The target was a DUF86 domain-containing protein from Coriobacteriia.

Target sequence: MKTDIYRLERVSAIGHQLLSVVAQEGINQEAIMEDFKLQWMVATPLFDIGEQVNCLSDELIASYADQPWSSIAGLRHRLVHNYEGTNWRMIGAVIEQELPLFIARVDEILQELRSA

Starting antibody Fv, with the heavy chain (HC) and light chain (LC) each numbered sequentially: VH: QVQLQQSGAELMKPGASVKISCKATGYDFESDFMEWVKQRPGHGLEWIGEIYVLFGTTNYNEKFKGKATFTADTSSNTAYMQLSSLTSEDSAVYYCARLTSTKKVSGIYWGQGTSVTVSS VL: DIKMTQSPSSMYASLGERVTITCKASQDISNYLSWFQQKPGKSPKTLIYRASNLKDGVPSRFSGSGSGQDYSLTISSLEYEDMGIYYCLQTRGGPETFGSGTKLEIK

Structure prediction before any mutation:
């Protein structure tokens, strides 16, 4: 549980930093598809989030089964190949549509875990 | 080999619903969107929409909102499209497809098509 | 929506003839364009992806060119098996859109 809290704190910090940059720079799915610098910028944080989620305990995953933990962890497999083979349309959709909801829920889970 | 195997032809009555399946093999089912396309004689090809399989998120062409509903079952690697409130305008061949390519790889594959006939 | 204007709508050509089919997008689609061939009763078959890349197994007489808004499919020397309907598709932005098709028949 302490290790889970640490990992979720890392997920929250990395996620908020990425989402803040995306919002401030007006980065959308189309921009990510076309710009290798943006591809570099988003790939590492998403991979790290996936790694942290992959290491969460089964107990935590079962307690919050409404979240797409396996899908988030699976991002590692979609980012570890060469950048030219990566489906950047998919990655852009994750950042625009899925990541904000996930990070907001991680913050709620952290609040709950810290109060217990 | 990537293959998209669709369910068989359907003969339907007006007002009914139909569910078409599309079983994917030969690639990571969660690595891409699954697209749905309608083809009627004289109307060409129309993009119905897509499902982002990894998360289950859907994106519909506005023309088909309320008509089509997409789902996916990652345990069986099968995508589904349901068409509701069928009319004669829904008589067509429907394809599942992957339509996205990267710089180095064609990710474009088509199912064999499913004919839906709605008798008036 | 990105509109795809495909021309001609139909054509007749002779064996061995050079054939060119064009698609014009209503806005820049950055080479997110594919070409398909469809024969009666069959699903579409991909010929070209990302504007100019020949899909594996497609004869080298097929080629794609263009950029921005203007794209072409060329058959360098028409063969009997090339008869069918050809479509372009843009996948730059949603909704994804097809050209209206070109029916190619052999004299």
């Amino acid at each position: 549980m302490k290790t889970d809290i640490y990992r979720l704190e890392r997920v929250s910090a990395i996620g908020h930093q990425l989402l803040s940059v995306v919002a401030q720079e007006g980065i959308n799915q189309e921009a990510i598809m076309e710009d290798f610098k943006l591809q570099w910028m988003v790939a590492t944080p998403l991979f790290d989030i996936g790694e942290q989620v992959n290491c969460l305990s089964d107990e935590l995953i079962a307690s919050y089964a409404d979240q797409p933990w396996s899908s988030i962890a699976g991002l590692r497999h979609r980012l570890v190949h060469n950048y030219e083979g990566t489906n950047w349309r998919m990655i852009g959709a994750v950042i625009e549509q899925e990541l904000p909801l996930f990070i907001a829920r991680v913050d709620e889970i952290l609040q709950e875990l810290r109060s217990a | 080999q990537v293959q998209l195997q669709q369910s068989g032809a359907e003969l339907m009555k007006p007002g009914a619903s139909v569910k078409i399946s599309c079983k994917a093999t030969g690639y990571d089912f969660e690595s891409d969107f699954m697209e749905w396309v309608k083809q009627r004689p004289g109307h060409g090809l129309e993009w119905i929409g897509e499902i982002y399989v990894l998360f289950g998120t859907t994106n519909y062409n506005e023309k088909f909102k309320g008509k089509a509903t997409f789902t996916a079952d990652t345990s069986s690697n099968t995508a589904y499209m349901q068409l509701s409130s069928l009319t004669s305008e829904d008589s067509a061949v429907y394809y599942c497809a992957r339509l996205t390519s990267t710089k180095k790889v064609s990710g474009i594959y088509w199912g064999q098509g499913t004919s839906v006939t709605v008798s008036s | 929506d990105i509109k795809m204007t495909q021309s001609p709508s139909s054509m007749y050509a002779s064996l061995g003839e050079r054939v060119t089919i064009t698609c014009k997008a209503s806005q820049d689609i950055s080479n997110y364009l594919s070409w398909f061939q469809q024969k009666p009763g069959k699903s579409p078959k991909t010929l070209i992806y990302r504007a100019s890349n020949l899909k594996d197994g497609v004869p080298s007489r097929f080629s794609g060119s263009g950029s921005g808004q203007d794209y072409s499919l060329t058959i360098s020397s028409l063969e009997y098996e090339d008869m069918g309907i050809y479509y372009c598709l843009q996948t730059r932005g949603g909704p994804e859109t097809f050209g209206s098709g070109t029916k190619l028949e052999i004299k």

All structures and effects described here were predicted by a model rather than measured, and real binding may differ.

Round 1 changed LC Tyr32 to Arg. In CDR-L1, the tyrosine lay against target Met33 and Glu34 and hydrogen bonded to the glutamate. The predicted effect was negative, and the complex could no longer be modelled with confidence. Arginine might have paired with Glu34, but it probably could not replace the ring's fit against Met33.

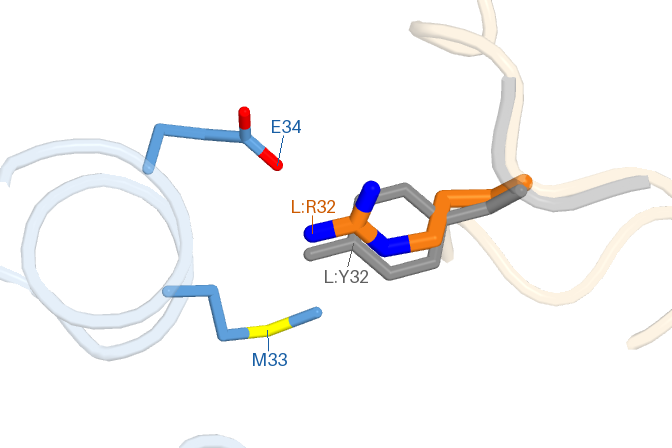
LC Tyr32 to Arg, overlaid on the parent pose near target Met33 and Glu34, with the old side chain gray, the new one orange and target residues blue. These views use one predicted model apiece and draw its polar contacts as dashes; the text goes by what most predictions agree on, which may be fewer bonds.

In round 2, the mutation was HC Phe55 to Trp. This CDR-H2 phenylalanine nestled among target Pro68, Ser71, Ile72, Val94 and Glu98. The variant underperformed in silico. No reliable binding mode emerged, perhaps because the larger indole did not fit this partly hydrophobic pocket.

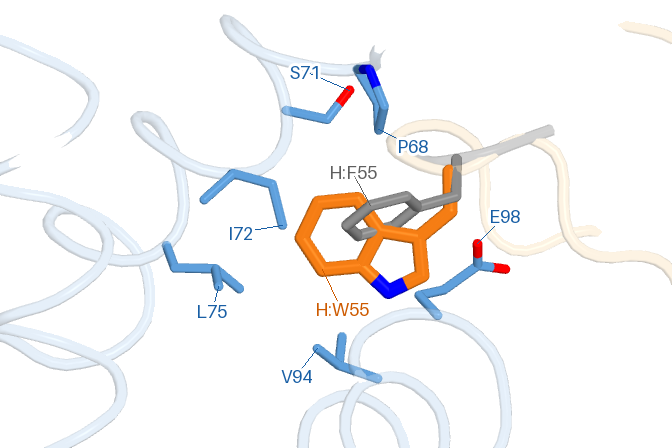
HC Phe55 to Trp, overlaid on the parent pose among target Pro68, Ser71, Ile72, Val94 and Glu98.

Round 3 took HC Glu35 to Gln, at a CDR-H1 position that formed a salt bridge with target Arg89. Predicted binding was essentially unchanged, and the parent sequence stayed. The glutamine only grazed Arg89, and HC Thr100 lost its hydrogen bond to that arginine too. HC Glu50 and LC Glu96 also paired with Arg89 in the parent, which may have made one acid dispensable.

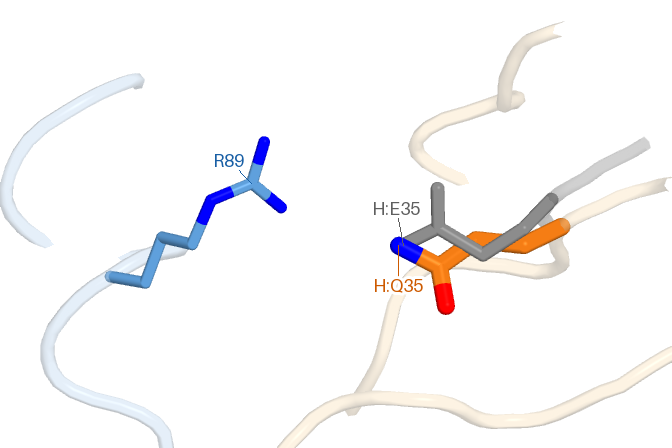
HC Glu35 to Gln, beside target Arg89.

Another CDR-H1 acid, salt bridged to target Arg78, was replaced in round 4, HC Asp28 to Trp. The result was a large predicted loss, with no trustworthy placement of the antibody. Either the missing charge pair or the bulk of the new ring could have been responsible.

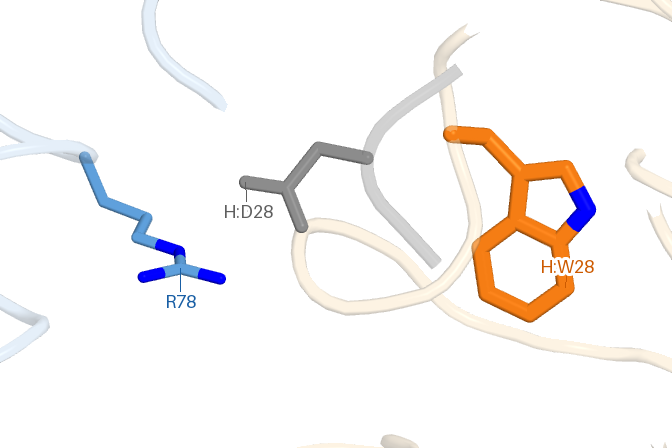
HC Asp28 to Trp, overlaid on the parent pose beside target Arg78.

Round 5 changed HC Asp32 to Glu, where the CDR-H1 aspartate hydrogen bonded to target Asn87. This was predicted to diminish binding, and the docking became uncertain. Since the charge was preserved, length was the likely issue, with an extra methylene carrying the carboxylate out of hydrogen-bonding position.

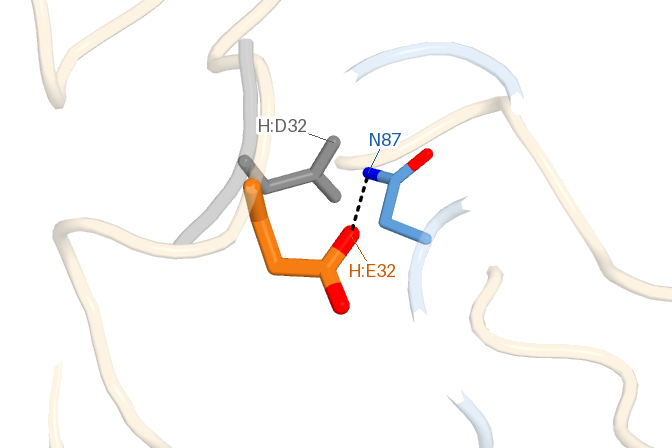
HC Asp32 to Glu, beside target Asn87.

Round 6 moved to CDR-H3 with HC Ser101 to Glu. The serine made no consistent contact with the target. The variant outperformed the parent sequence in silico and took its place. The glutamate made no consistent contact either, so direct interactions did not explain the gain; an effect on loop shape or local charge was possible.

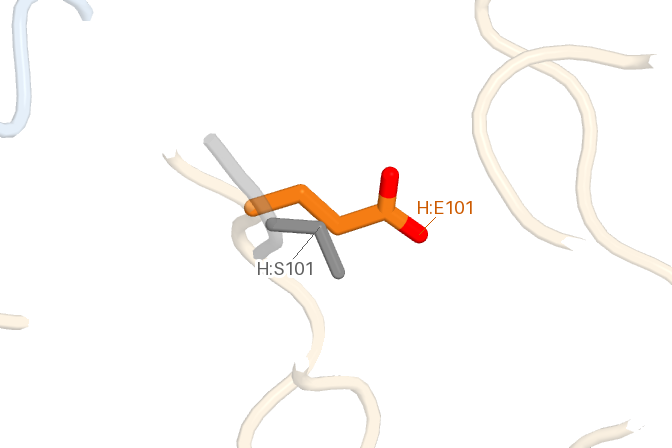
HC Ser101 to Glu, with no target residue close enough to be drawn.

In the same loop, round 7 changed HC Lys104 to Arg. The lysine, which had paired with target Glu84 in the starting design, now rested against target Gly85. The predicted effect was negative. Arginine found no lasting partner, suggesting that its broader guanidinium group sat less easily against this target loop despite the shared charge.

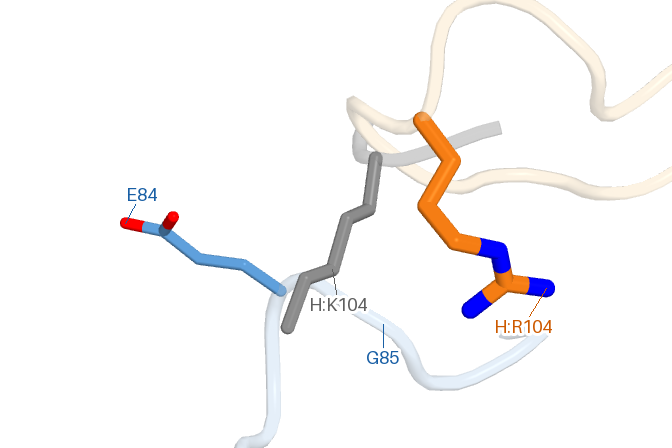
HC Lys104 to Arg, near target Glu84 and Gly85.

Round 8 combined HC Thr102 to Gly with LC Ser30 to Thr. The CDR-H3 threonine contacted target Gly85 and Asn87, while the CDR-L1 serine just brushed target Glu34. Together they were predicted to diminish binding sharply, and the model could not settle on a complex. Glycine would remove packing surface and loosen the loop, a plausible cause, although neither mutation was tested alone.

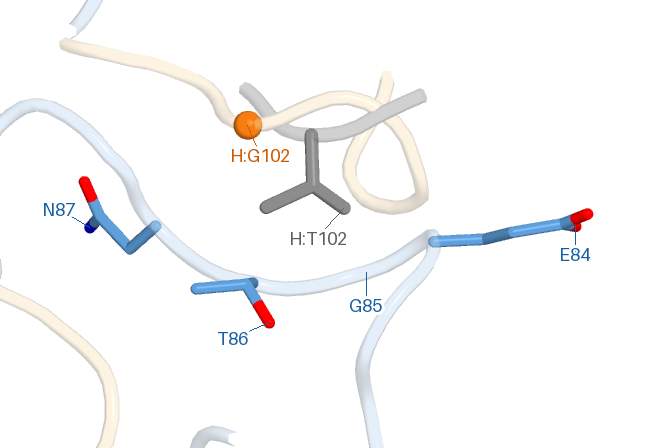
HC Thr102 to Gly, near target Glu84, Gly85, Thr86 and Asn87.

Round 9 paired HC Leu54 to Gly with LC Tyr32 to Leu. The CDR-H2 leucine lay against target Ser71 and Arg78, with a backbone hydrogen bond to Ser71, and the tyrosine covered target Met33 and Glu34. A large predicted loss followed, leaving the binding mode unresolved. Trimming side chains at separate patches probably cost too much packing, but the blame could not be apportioned.

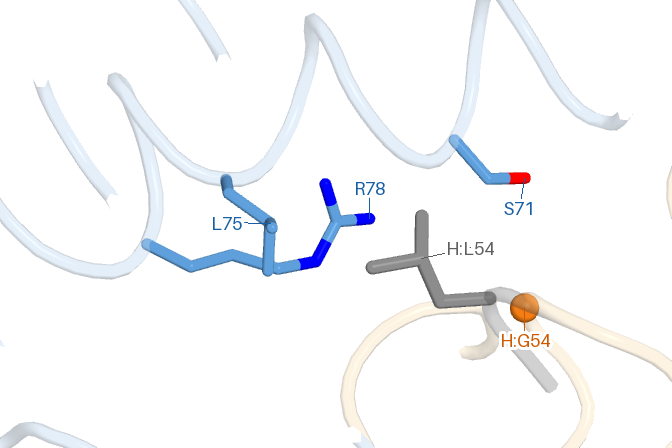
HC Leu54 to Gly, near target Ser71, Leu75 and Arg78.

In round 10, LC Glu96 to Phe replaced a CDR-L3 salt bridge partner of target Arg89. The mutation was predicted to boost binding and joined the parent sequence. The phenylalanine packed against Arg89, though this contact was not evident in later models. With HC Glu35 and Glu50 still supplying negative charge, a ring may have served better than another crowded carboxylate, possibly through a cation–π interaction.

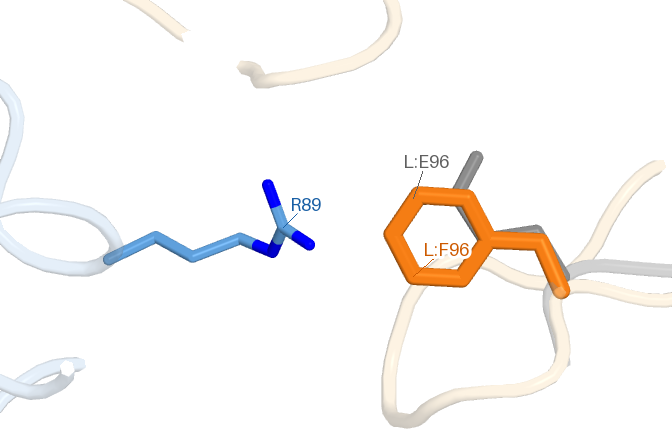
LC Glu96 to Phe, beside target Arg89.

Round 11 brought together HC Glu30 to Leu and HC Tyr52 to Asn. The CDR-H1 glutamate formed a salt bridge with target Arg78. The CDR-H2 tyrosine by then leaned on target Ala93 and Gln97, hydrogen bonding to the latter. The predicted effect was strongly positive, and both mutations were carried forward.

HC Leu30 packed against Arg78, whose long side chain offers nonpolar surface, while HC Asn52 made only glancing contact with target Met90 and Val94. Nearby, HC Leu54 gained packing against target Gly74, and HC Thr57 against target Glu98. The smaller residue at 52 may have let CDR-H2 settle closer, or the leucine may have suited Arg78 better; the round did not separate these possibilities.

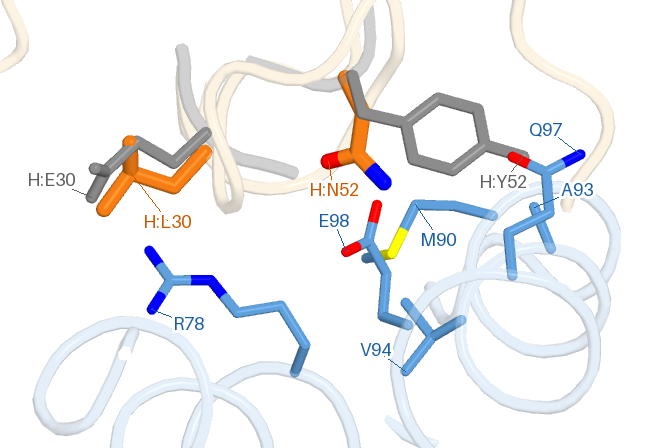
HC Tyr52 to Asn and HC Glu30 to Leu, with target Arg78, Met90, Ala93, Val94 and Gln97.

Round 12 tried HC Phe55 to Gln, with the phenylalanine still seated among target Pro68, Ser71, Ile72, Val94 and Glu98. The variant badly underperformed in silico and yielded no dependable structure of the complex. A flexible, polar amide was presumably a poor substitute for a flat ring against those nonpolar side chains.

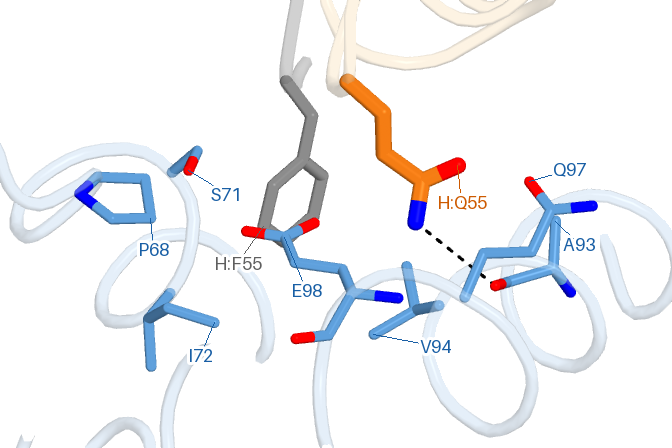
HC Phe55 to Gln, among target Pro68, Ser71, Ile72, Val94 and Glu98.

Round 13 changed HC Phe55 to Ile in that same pocket. The predicted loss was large. Isoleucine reached target Val94 and Glu98 but not Pro68, Ser71 or Ile72. HC Thr57 let go of Glu98 and HC Leu54 of target Gly74. New contacts from HC Asn52 and Leu54 to target Met90, and from the HC Ser31 backbone to target Asn87, did not compensate. Taken with tryptophan and glutamine, this suggested that the pocket needed phenylalanine's size and shape, beyond mere hydrophobicity.

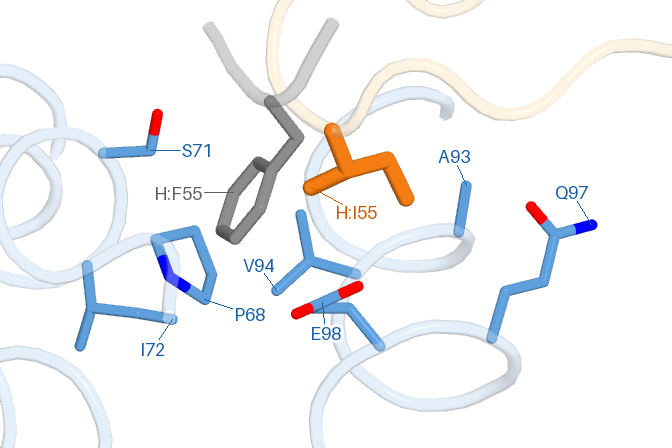
HC Phe55 to Ile, among target Pro68, Ser71, Ile72, Val94 and Glu98.

Round 14 combined HC Thr57 to Arg with HC Lys103 to Pro. The CDR-H2 threonine touched and hydrogen bonded to target Glu98, and the CDR-H3 lysine lay against target Glu84, joined by a hydrogen bond between their backbones. The predicted effect was about neutral, so neither was kept.

The arginine formed a salt bridge with Glu98 and a hydrogen bond to the backbone of target Gln97, packing against both. Proline, which has no backbone NH, lost Glu84 and merely skimmed target Thr86 and Trp88, while HC Leu54 lost target Gly74. Gains and losses may have cancelled, or both mutations may have mattered little.

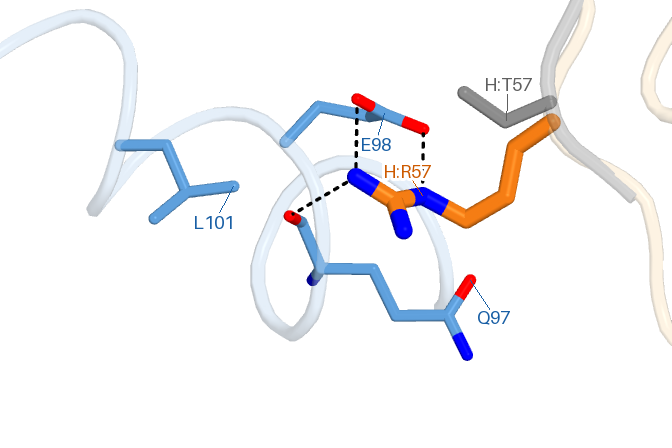
HC Thr57 to Arg, near target Gln97, Glu98 and Leu101.

In round 15, HC Leu30 to Val accompanied LC Arg92 to Tyr. The leucine rested on target Arg78, and the CDR-L3 arginine packed and formed a salt bridge with target Glu30. The pair was predicted to diminish binding. Both new side chains still touched the same partners, but that salt bridge was gone. HC Leu54 traded target Gly74 for Met90, and HC Lys104 paired with target Glu84. The lost charge pair was a plausible cause, though the shorter valine could have contributed.

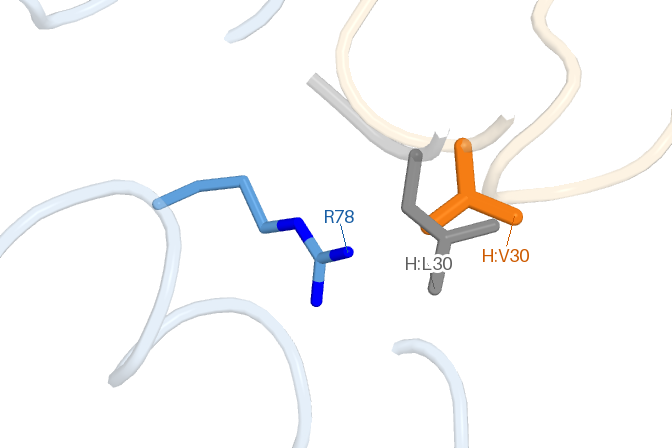
HC Leu30 to Val, beside target Arg78.

Round 16 joined HC Phe33 to Tyr with HC Phe55 to Ile. Phe33, in CDR-H1, lay against target Arg89 and Met90, and Phe55 occupied its pocket between target Pro68 and Val94. The predicted effect was strongly negative.

The tyrosine kept the old packing and added a hydrogen bond to target Gln29, but the isoleucine reached only target Ala93, Val94 and Glu98. HC Thr57 switched from Glu98 to target Gln97, and CDR-H2 again lost target Gly74 while gaining Met90. Isoleucine alone had already caused a large predicted loss, so it likely dominated here and the tyrosine failed to rescue it.

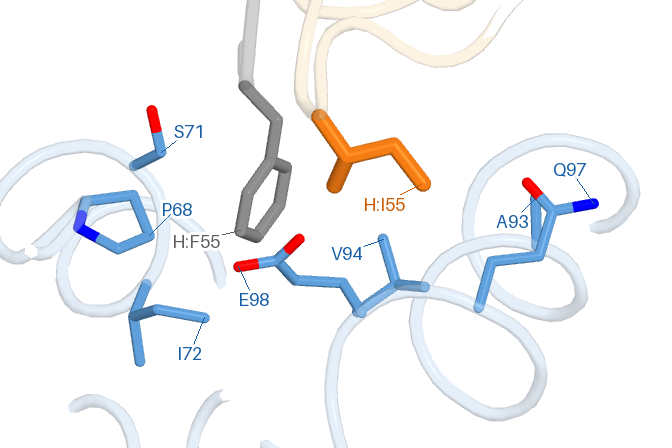
HC Phe55 to Ile, among target Pro68, Ile72, Ala93, Val94 and Glu98.

Round 17 changed HC Leu54 to Val. The leucine spread across target Ser71, Gly74 and Leu75, with its backbone hydrogen bonded to Ser71. This variant fell far short of the parent sequence in silico. Valine kept both interactions with Ser71 but missed Gly74 and Leu75. HC Thr57 also stopped packing on target Glu98, and LC Arg50 lost a salt bridge with target Glu34. Leucine's reach along the helix appeared to matter, consistent with the predicted loss in the earlier variant carrying glycine here.

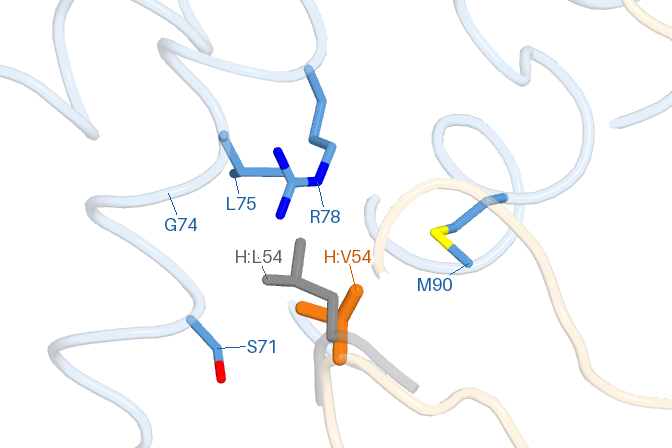
HC Leu54 to Val, near target Ser71, Gly74 and Leu75.

The best design overall was the parent sequence established in round 11, carrying HC Glu30 to Leu, HC Tyr52 to Asn, HC Ser101 to Glu and LC Glu96 to Phe. It far outperformed the starting antibody in silico, and its interface was modelled with confidence.

Final sequence: VH: QVQLQQSGAELMKPGASVKISCKATGYDFLSDFMEWVKQRPGHGLEWIGEINVLFGTTNYNEKFKGKATFTADTSSNTAYMQLSSLTSEDSAVYYCARLTETKKVSGIYWGQGTSVTVSS VL: DIKMTQSPSSMYASLGERVTITCKASQDISNYLSWFQQKPGKSPKTLIYRASNLKDGVPSRFSGSGSGQDYSLTISSLEYEDMGIYYCLQTRGGPFTFGSGTKLEIK

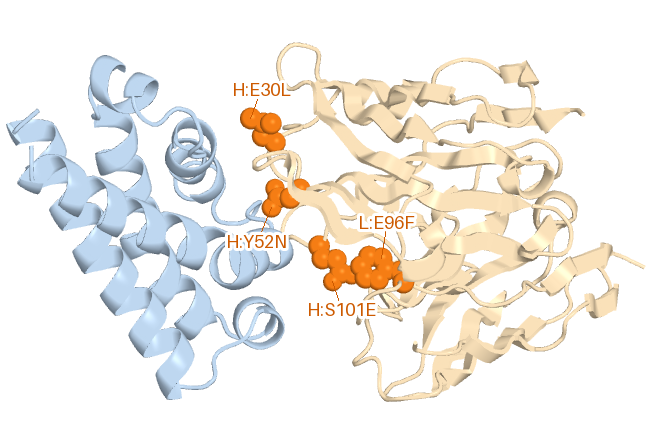
The whole final complex, with the target pale blue, the binder pale orange and the side chains that differ from the start as orange spheres.

For this target, the predictions favored closely fitted hydrophobic side chains in CDR-H2. These were phenylalanine at HC 55, in the pocket around target Pro68, Ile72 and Val94, and leucine at HC 54, along target Ser71, Gly74 and Leu75. Around the target's arginines they favored a mix of charge and packing. Arg78 was best met by HC Asp28 and Leu30, the latter introduced together with a smaller residue at HC 52. Arg89 was met by HC Glu35, Glu50 and Phe33, with phenylalanine preferred over a further acid at LC 96.

At the target loop from Glu84 to Asn87, the predictions favored a short acid at HC 32 and lysine at HC 104, with HC Thr102 providing packing and glutamate at HC 101 helping for unclear reasons. On the light chain side, the best model kept LC Tyr32 against target Met33 and Glu34, with LC Arg50 and Arg92 answering target Glu34 and Glu30. The changes to avoid, by these predictions, were a bulkier, branched or polar residue at HC 55, a shorter one at HC 54, tryptophan at HC 28, arginine at LC 32 and probably glycine at contact positions. Even conservative swaps such as aspartate to glutamate or lysine to arginine carried a predicted cost.